# Shaping a minibinder, swap by swap

Our target is a peptidase M15C domain-containing protein from a hydrothermal vent metagenome.

Target sequence: MASRLVSDLVPAVARAAMAHIDLCRYDGIEIIDYCTYRSEKEQARLYEIGRTEPGRIVTYARPGKSFHQYRVARDIVPLVNGKAIWDDDVLWERVGRLGEAVGFEWSGRWERFRERPHFQITAGLRIDEISEMTSAQVENVIERWYKNHELLKTVELAEARLIGEKEII

Starting binder: QLSKEEQKKYVDILAKATKKVIKAMKAARKSGSSSSSSSGGISRSAAKSIVRSVAASEGVDLSDSKIDKLAILAMFLAIRLLRRR

Predicted structure:
């Protein structure tokens, strides 16, 4: 079974995911994560759906070739009145922009293999690069990239100024 | 990638906008629960208006895209600062 827990993401990605959820909530949008970590074994099972197992094809990533295995990707869906909304372009654009603002690459922007639910932070690593790294190496590379993200650095500098202005906060 | 001048400008606008967003979120908390519609703070539209106003007062011309991004970042920072308590 794939994880649905934000805490199963590498630390920087988990913080970005919580920020994305909070921003959506403030914009009046509820989202849920329905996939975060996915093991190689689980990826192998999913890969067989629509191939050696009945159903429609659900993934083109072979085992070992999903960013979900390396804890840097999440699949989400917005809820309206408790129901998942798959087909609202305006709603998805709002959700996508909020995720991008906190550092996510949103697959809804991709020209090929577009998957609206999919958000990731890979620090520009290719799948063949990340698959050769330990969990600790992945965590360190992603953390460094996240701290040096230009827009989030602007947030850090603004935060430092505001903390120094104690009476306002 | 931002120049030093652009970063300084964005930090100024972001800091001022975030203060106003925090005040608006606090005000919404005190009165917003009497509304029949869902609320939990201010909307992105409200945050955009704040950023637009701050940019105008600073004499800074911003595109709609930059106003939207700064509004999202102001909300993000406001939420983070309110949770530090």
């Amino acid at each position: 079974m794939a994880s649905r827990l934000v805490s199963d993401l590498v630390p920087a990605v988990a913080r970005a995911a919580m920020a994305h959820i909070d921003l959506c909530r403030y914009d009046g949008i509820e989202i849920i994560d329905y996939c975060t970590y996915r093991s190689e074994k689980e990826q192998a099972r999913l890969y067989e759906i629509g191939r050696t197992e009945p159903g429609r094809i659900v993934t083109y990533a072979r085992p070992g070739k999903s960013f979900h295995q390396y804890r840097v990707a999440r699949d989400i869906v917005p809820l309206v009145n408790g129901k998942a909304i798959w087909d609202d372009d305006v709603l998805w654009e709002r959700v996508g922009r909020l995720g991008e603002a906190v550092g996510f690459e949103w697959s809804g922007r991709w020209e090929r293999f577009r998957e609206r639910p999919h958000f990731q932070i890979t620090a520009g690593l290719r799948i063949d690069e990340i698959s050769e790294m330990t969990s600790a190496q992945v965590e360190n590379v992603i953390e460094r990239w996240y701290k040096n993200h230009e827009l989030l650095k602007t947030v850090e500098l603004a935060e430092a100024r505001l903390i120094g202005e104690k009476e306002i906060i | 990638q931002l120049s030093k001048e652009e970063q300084k400008k964005y930090v100024d606008i972001l800091a001022k906008a975030t203060k106003k967003v925090i005040k608006a979120m606090k005000a919404a908390r005190k009165s917003g629960s009497s509304s029949s519609s869902s609320s939990g703070g201010i909307s992105r539209s409200a945050a955009k208006s704040i950023v637009r106003s701050v940019a105008a007062s600073e004499g800074v011309d911003l595109s709609d895209s930059k106003i939207d991004k700064l509004a999202i970042l102001a909300m993000f920072l406001a939420i983070r600062l309110l949770r530090r308590r």

Every structure and binding outcome here comes from computation, and none from experiment.

## Step 1: R44->F and L77->I

We begin with two swaps in the binder. R44, in helix 2, makes a backbone hydrogen bond to target D27 and sits near the like-charged target R94. L77, in helix 3, touches target V155, A158 and E159.

Carrying both, the binder forms a stronger predicted interaction than the starting design, and becomes the current lead. F44 lies against target Y26, D27 and L98, while I77 keeps V155 and E159. Trading repulsion for aromatic packing may help, but we can't apportion the credit.

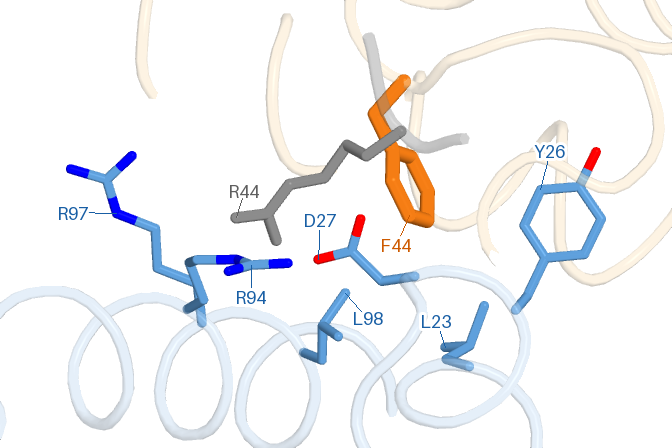
R44->F near target Y26, D27, R94 and L98, with the old side chain gray, the new one orange and target residues blue. These views use one predicted model apiece and draw its polar contacts as dashes; the discussion ignores those that don't recur across predictions.

## Step 2: L81->W

Binder L81, late in helix 3, rests on target E159, L162 and I163. Tryptophan renders the binder far less sticky in the model, so we keep leucine. W81 touches target I168 instead, probably because its ring is too large for leucine's place.

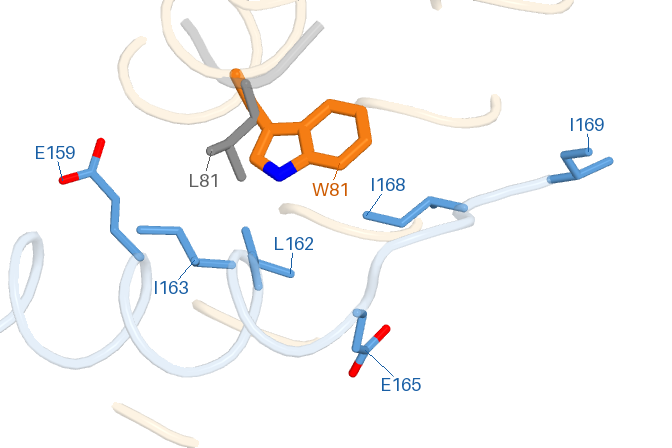
L81->W with target E159, L162, I163 and I168.

## Step 3: V11->T

In helix 1, binder V11 touches target T154, L157 and A158. This swap yields a tighter predicted binder, which takes over as the current lead. T11 keeps L157 and A158. Threonine adds a hydroxyl within valine's shape, but the contacts don't explain the gain.

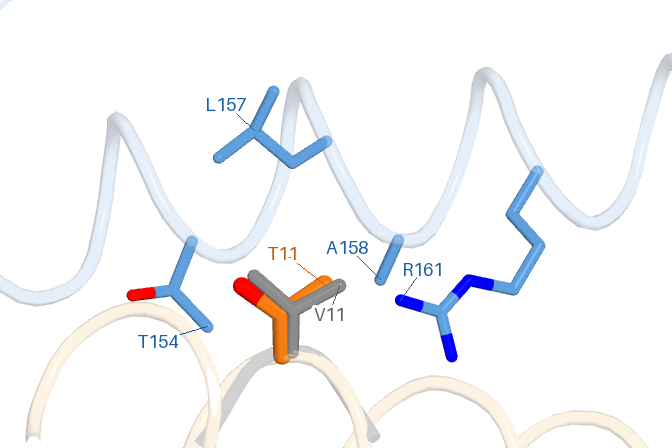
V11->T with target T154, L157 and A158.

## Step 4: L81->Y

Back to binder L81 and its target neighbors E159, L162 and I163. Predicted binding strength with tyrosine is far lower than for the current lead, so we drop it. Like tryptophan, it leaves those neighbors for target I168, and a new salt bridge from binder R84 to target E159 doesn't compensate. Large rings seem to fit poorly here.

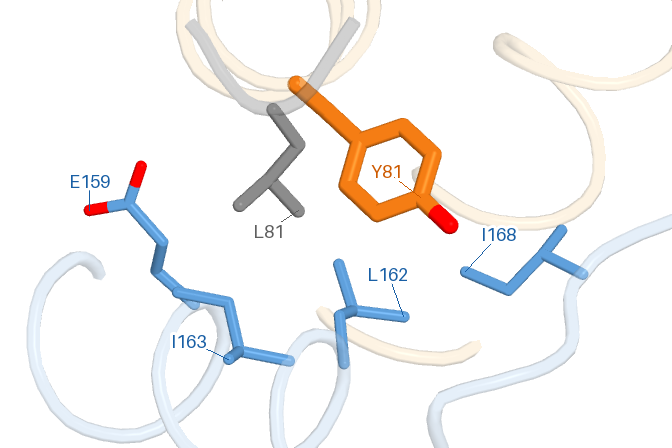
L81->Y with target E159, L162, I163 and I168.

## Step 5: L14->D

Binder L14, in helix 1, nestles against target T154, V155 and A158. Carrying aspartate, the binder forms a far weaker predicted interaction, and leucine stays. The model can't place this variant reliably. Burying a charge on a largely nonpolar patch is the likely cost.

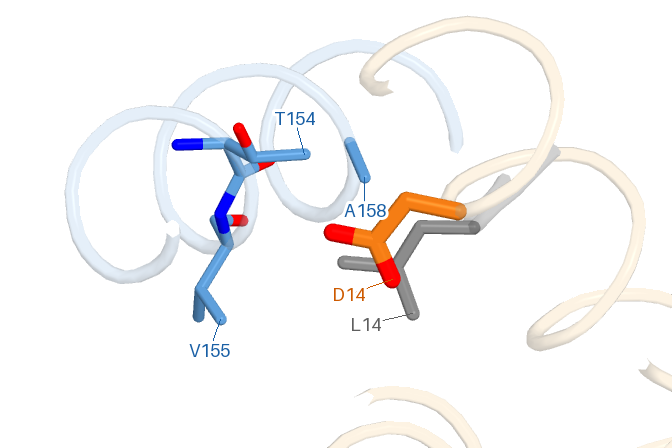
L14->D, laid onto the earlier design's pose, with target T154, V155 and A158.

## Step 6: L70->M

In helix 3, binder L70 only grazes target L151. Methionine leaves the modelled binder about as sticky as before, and we don't adopt it. M70 also just brushes L151, so presumably little is at stake.

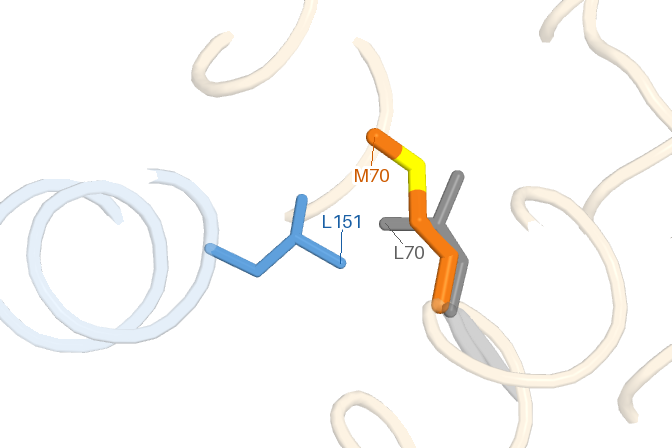
L70->M beside target L151.

## Step 7: Q7->D and R80->Y

Binder Q7, in helix 1, hydrogen-bonds to target T154 and touches L157. Binder R80, in helix 3, forms a salt bridge with target E159.

Together, the swaps yield a far looser predicted binder, which we discard. No trustworthy pose emerges. Aspartate is shorter than glutamine and tyrosine lacks arginine's charge, so either or both could be responsible.

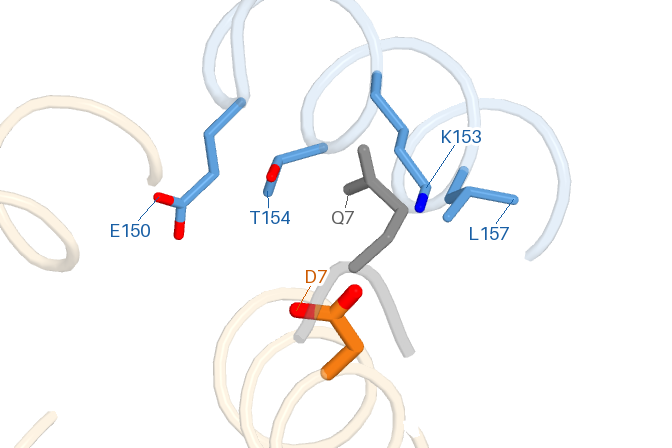
Q7->D with target E150, K153, T154 and L157.

## Step 8: T11->Y

Binder T11 sits against target L157 and A158. Predicted binding strength for the tyrosine variant is far lower, so threonine remains. Y11 touches target T154 and L157 but loses A158. Binder Q7 lets go of T154 and L157, and binder L2 of target E150, suggesting that the ring pries this end of the binder away.

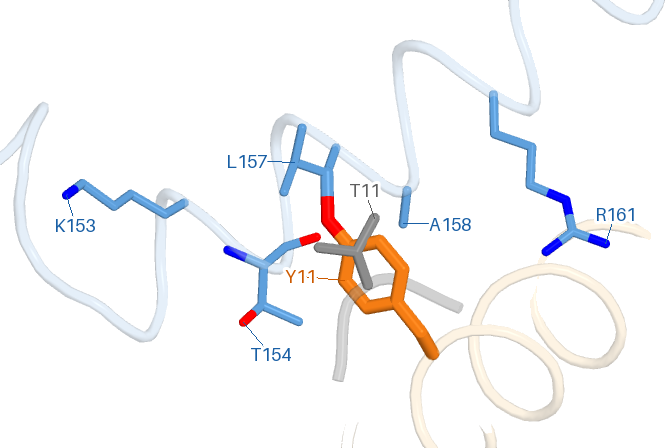
T11->Y with target T154, L157 and A158.

## Step 9: F76->L

Binder F76, in helix 3, leans on target A19 and L23. Carrying leucine, the binder forms a stronger predicted interaction and becomes the current lead. L76 keeps the same partners, while binder L73 loses target A101 and binder L81 loses target E159. A smaller side chain may settle more easily, though the contacts don't show why.

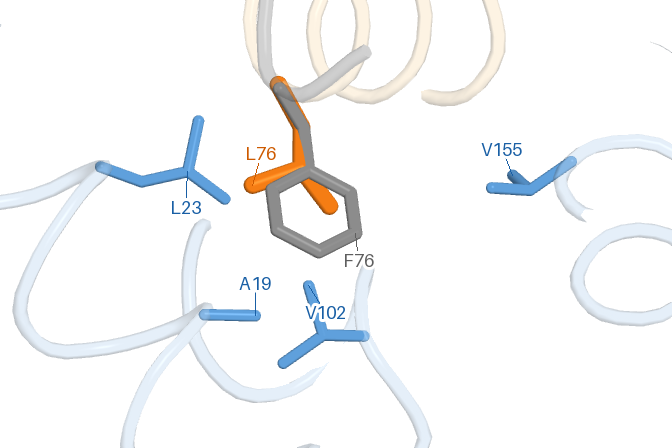
F76->L with target A19, L23, V102 and V155.

## Step 10: I79->S

One turn along, binder I79 lies against target Y26. Serine renders the binder far less sticky in the model, so we keep isoleucine. S79 still reaches Y26, but binder F44 loses target L23 and L98. Isoleucine's nonpolar bulk probably supports this whole cluster.

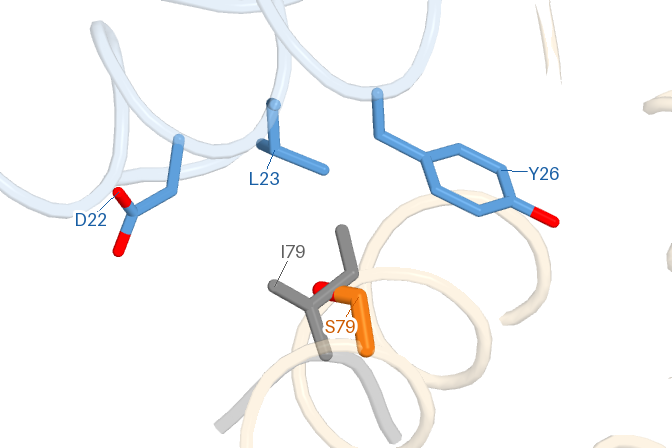
I79->S with target D22, L23 and Y26.

## Step 11: L73->N

Binder L73, in helix 3, touches target L151 and V155. Asparagine yields a far looser predicted binder and is set aside. N73 retains only V155. Farther off, binder I42 loses its backbone hydrogen bond to target Y26, and binder F44 loses target L23 and Y26. A polar amide on this greasy surface seems to unsettle the wider interface.

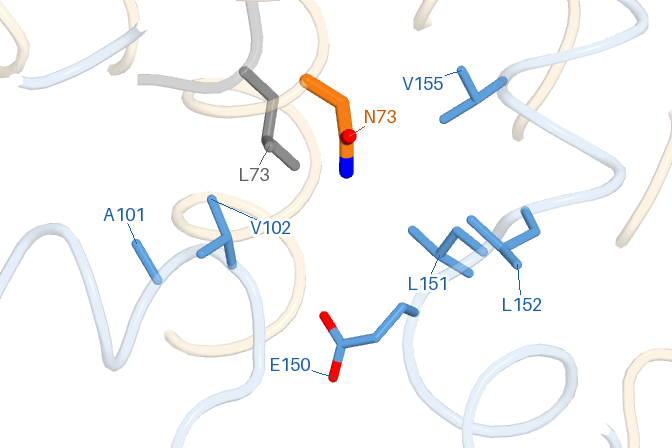
L73->N with target A101, L151 and V155.

## Step 12: L2->I and D12->E

Binder L2, in the opening loop, touches target E150, and binder D12, in helix 1, pairs with target R161. With both swaps, predicted binding strength is roughly level with the current lead, which stands. I2 still meets E150 and E12 keeps the salt bridge, as we might expect from similar chemistry.

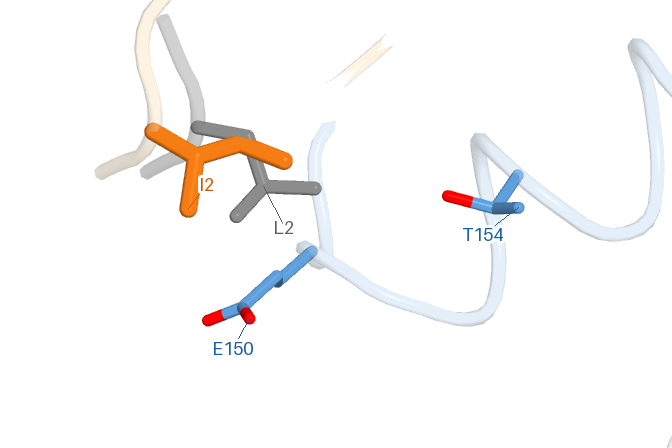
L2->I with target E150 and T154.

## Step 13: I77->R

Binder I77 rests on target V155 and E159. Carrying arginine, the binder forms a far weaker predicted interaction, so isoleucine stays. The model finds no dependable pose. Despite the nearby acid, a long, charged side chain probably fits badly against V155.

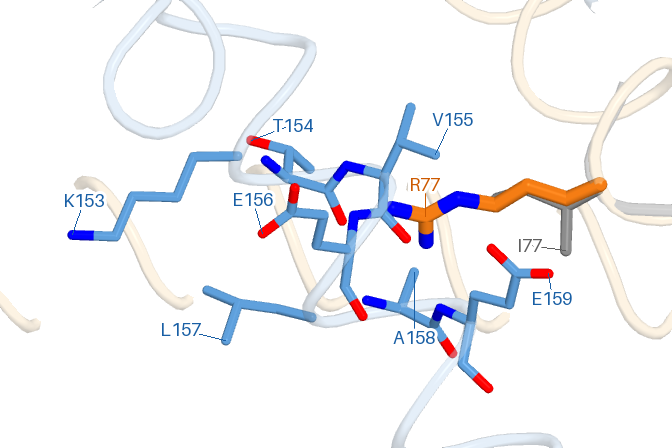
I77->R, laid onto the earlier design's pose, with target V155, A158 and E159.

## Step 14: K66->L

In helix 3, binder K66 forms a salt bridge with target E150 and touches L151. Leucine renders the binder stickier in the model, and this becomes the current lead. L66 gives up the bridge but keeps L151. Nonpolar packing may be worth more here than a charge pair that competes with water.

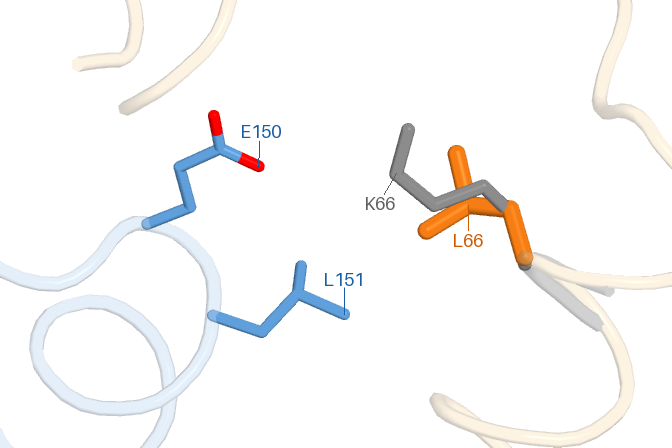
K66->L with target E150 and L151.

## Step 15: L2->I and R80->K

Binder L2 touches target E150, while binder R80 pairs with target E159. These swaps yield a looser predicted binder, and we keep neither. I2 only skims target E150 and T154, and K80 preserves the salt bridge. Step 12 tolerated I2, which casts suspicion on lysine, but neither swap is tested alone.

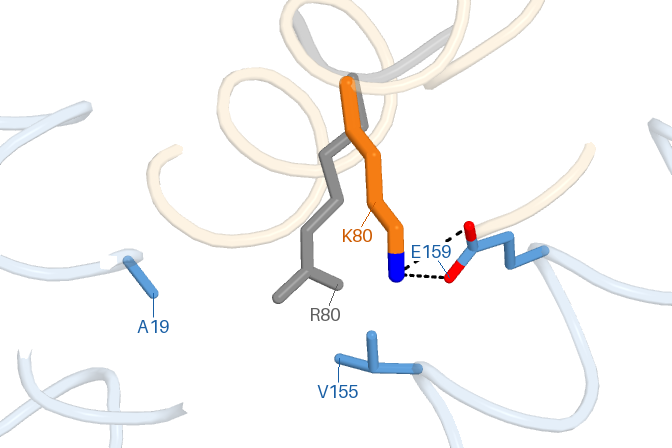
R80->K with target A19, V155 and E159.

## Step 16: L2->W

Again we take binder L2, beside target E150. Predicted binding strength with tryptophan is about level with the current lead, so leucine stays. W2 touches target E150 and L151 and makes a backbone hydrogen bond to E150. However, binder L66 loses L151 and binder Q7 loses target L157, so gains and losses may cancel.

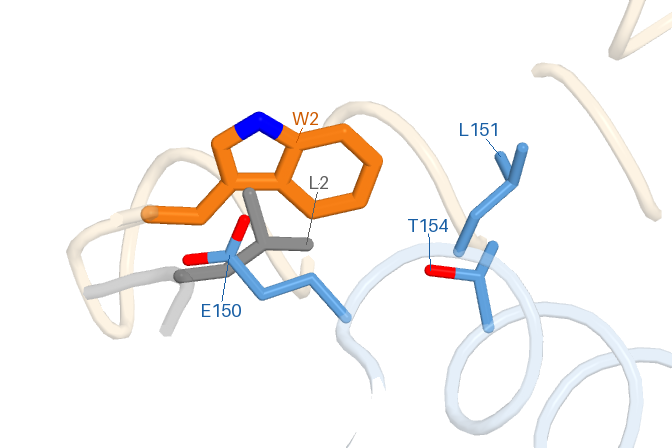
L2->W with target E150, L151 and T154.

## Step 17: K26->P

Binder K26, in helix 1, makes only glancing contact with target I168 and I169. Carrying proline, the binder forms a predicted interaction that roughly matches that of the current lead, which stands. P26 has no consistent target contact. Proline can disrupt a helix, but this position seems peripheral to the interface.

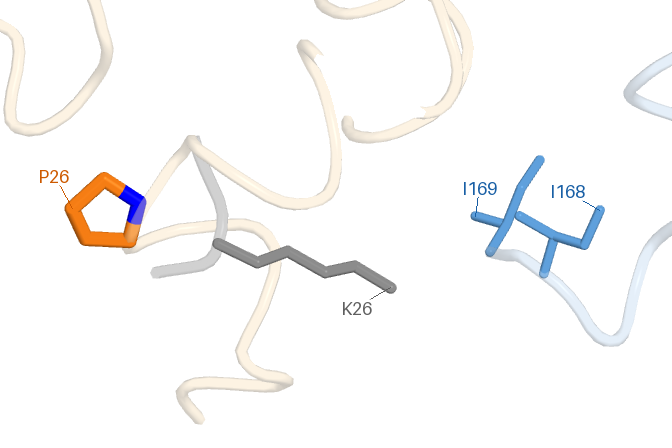
K26->P near target I168 and I169.

## What this target wants

The best design comes from step 14 and carries V11->T, R44->F, K66->L, F76->L and L77->I. It is predicted to bind far better than the start, through a confidently modelled interface.

Final binder: QLSKEEQKKYTDILAKATKKVIKAMKAARKSGSSSSSSSGGISFSAAKSIVRSVAASEGVDLSDSLIDKLAILAMLIAIRLLRRR

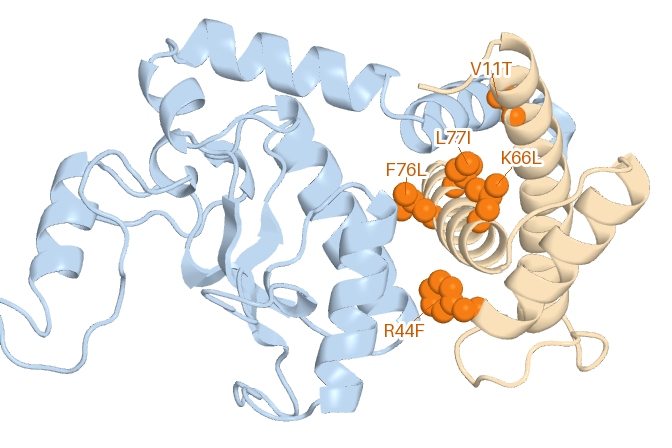
The final complex, with the target pale blue, the binder pale orange and side chains that differ from the start as orange spheres.

The predictions favor medium-sized nonpolar side chains along the target's helix from L151 to I163, supplied by binder L14, L66, L73, I77 and L81. On the patch around target A19, L23 and Y26, they favor binder L76 and I79, joined by F44, although F44 is never tested alone. At binder position 11, they prefer compact threonine.

The favored design also keeps polar links: binder Q7 to target T154, binder D12 to target R161, and binder R80 to target E159. Their individual worth remains uncertain. Binder positions 2, 26 and 70 appear tolerant of the swaps we see here.

What the predictions disfavor is large rings at binder positions 11 and 81, charges at 14 and 77, and small polar side chains at 73 and 79.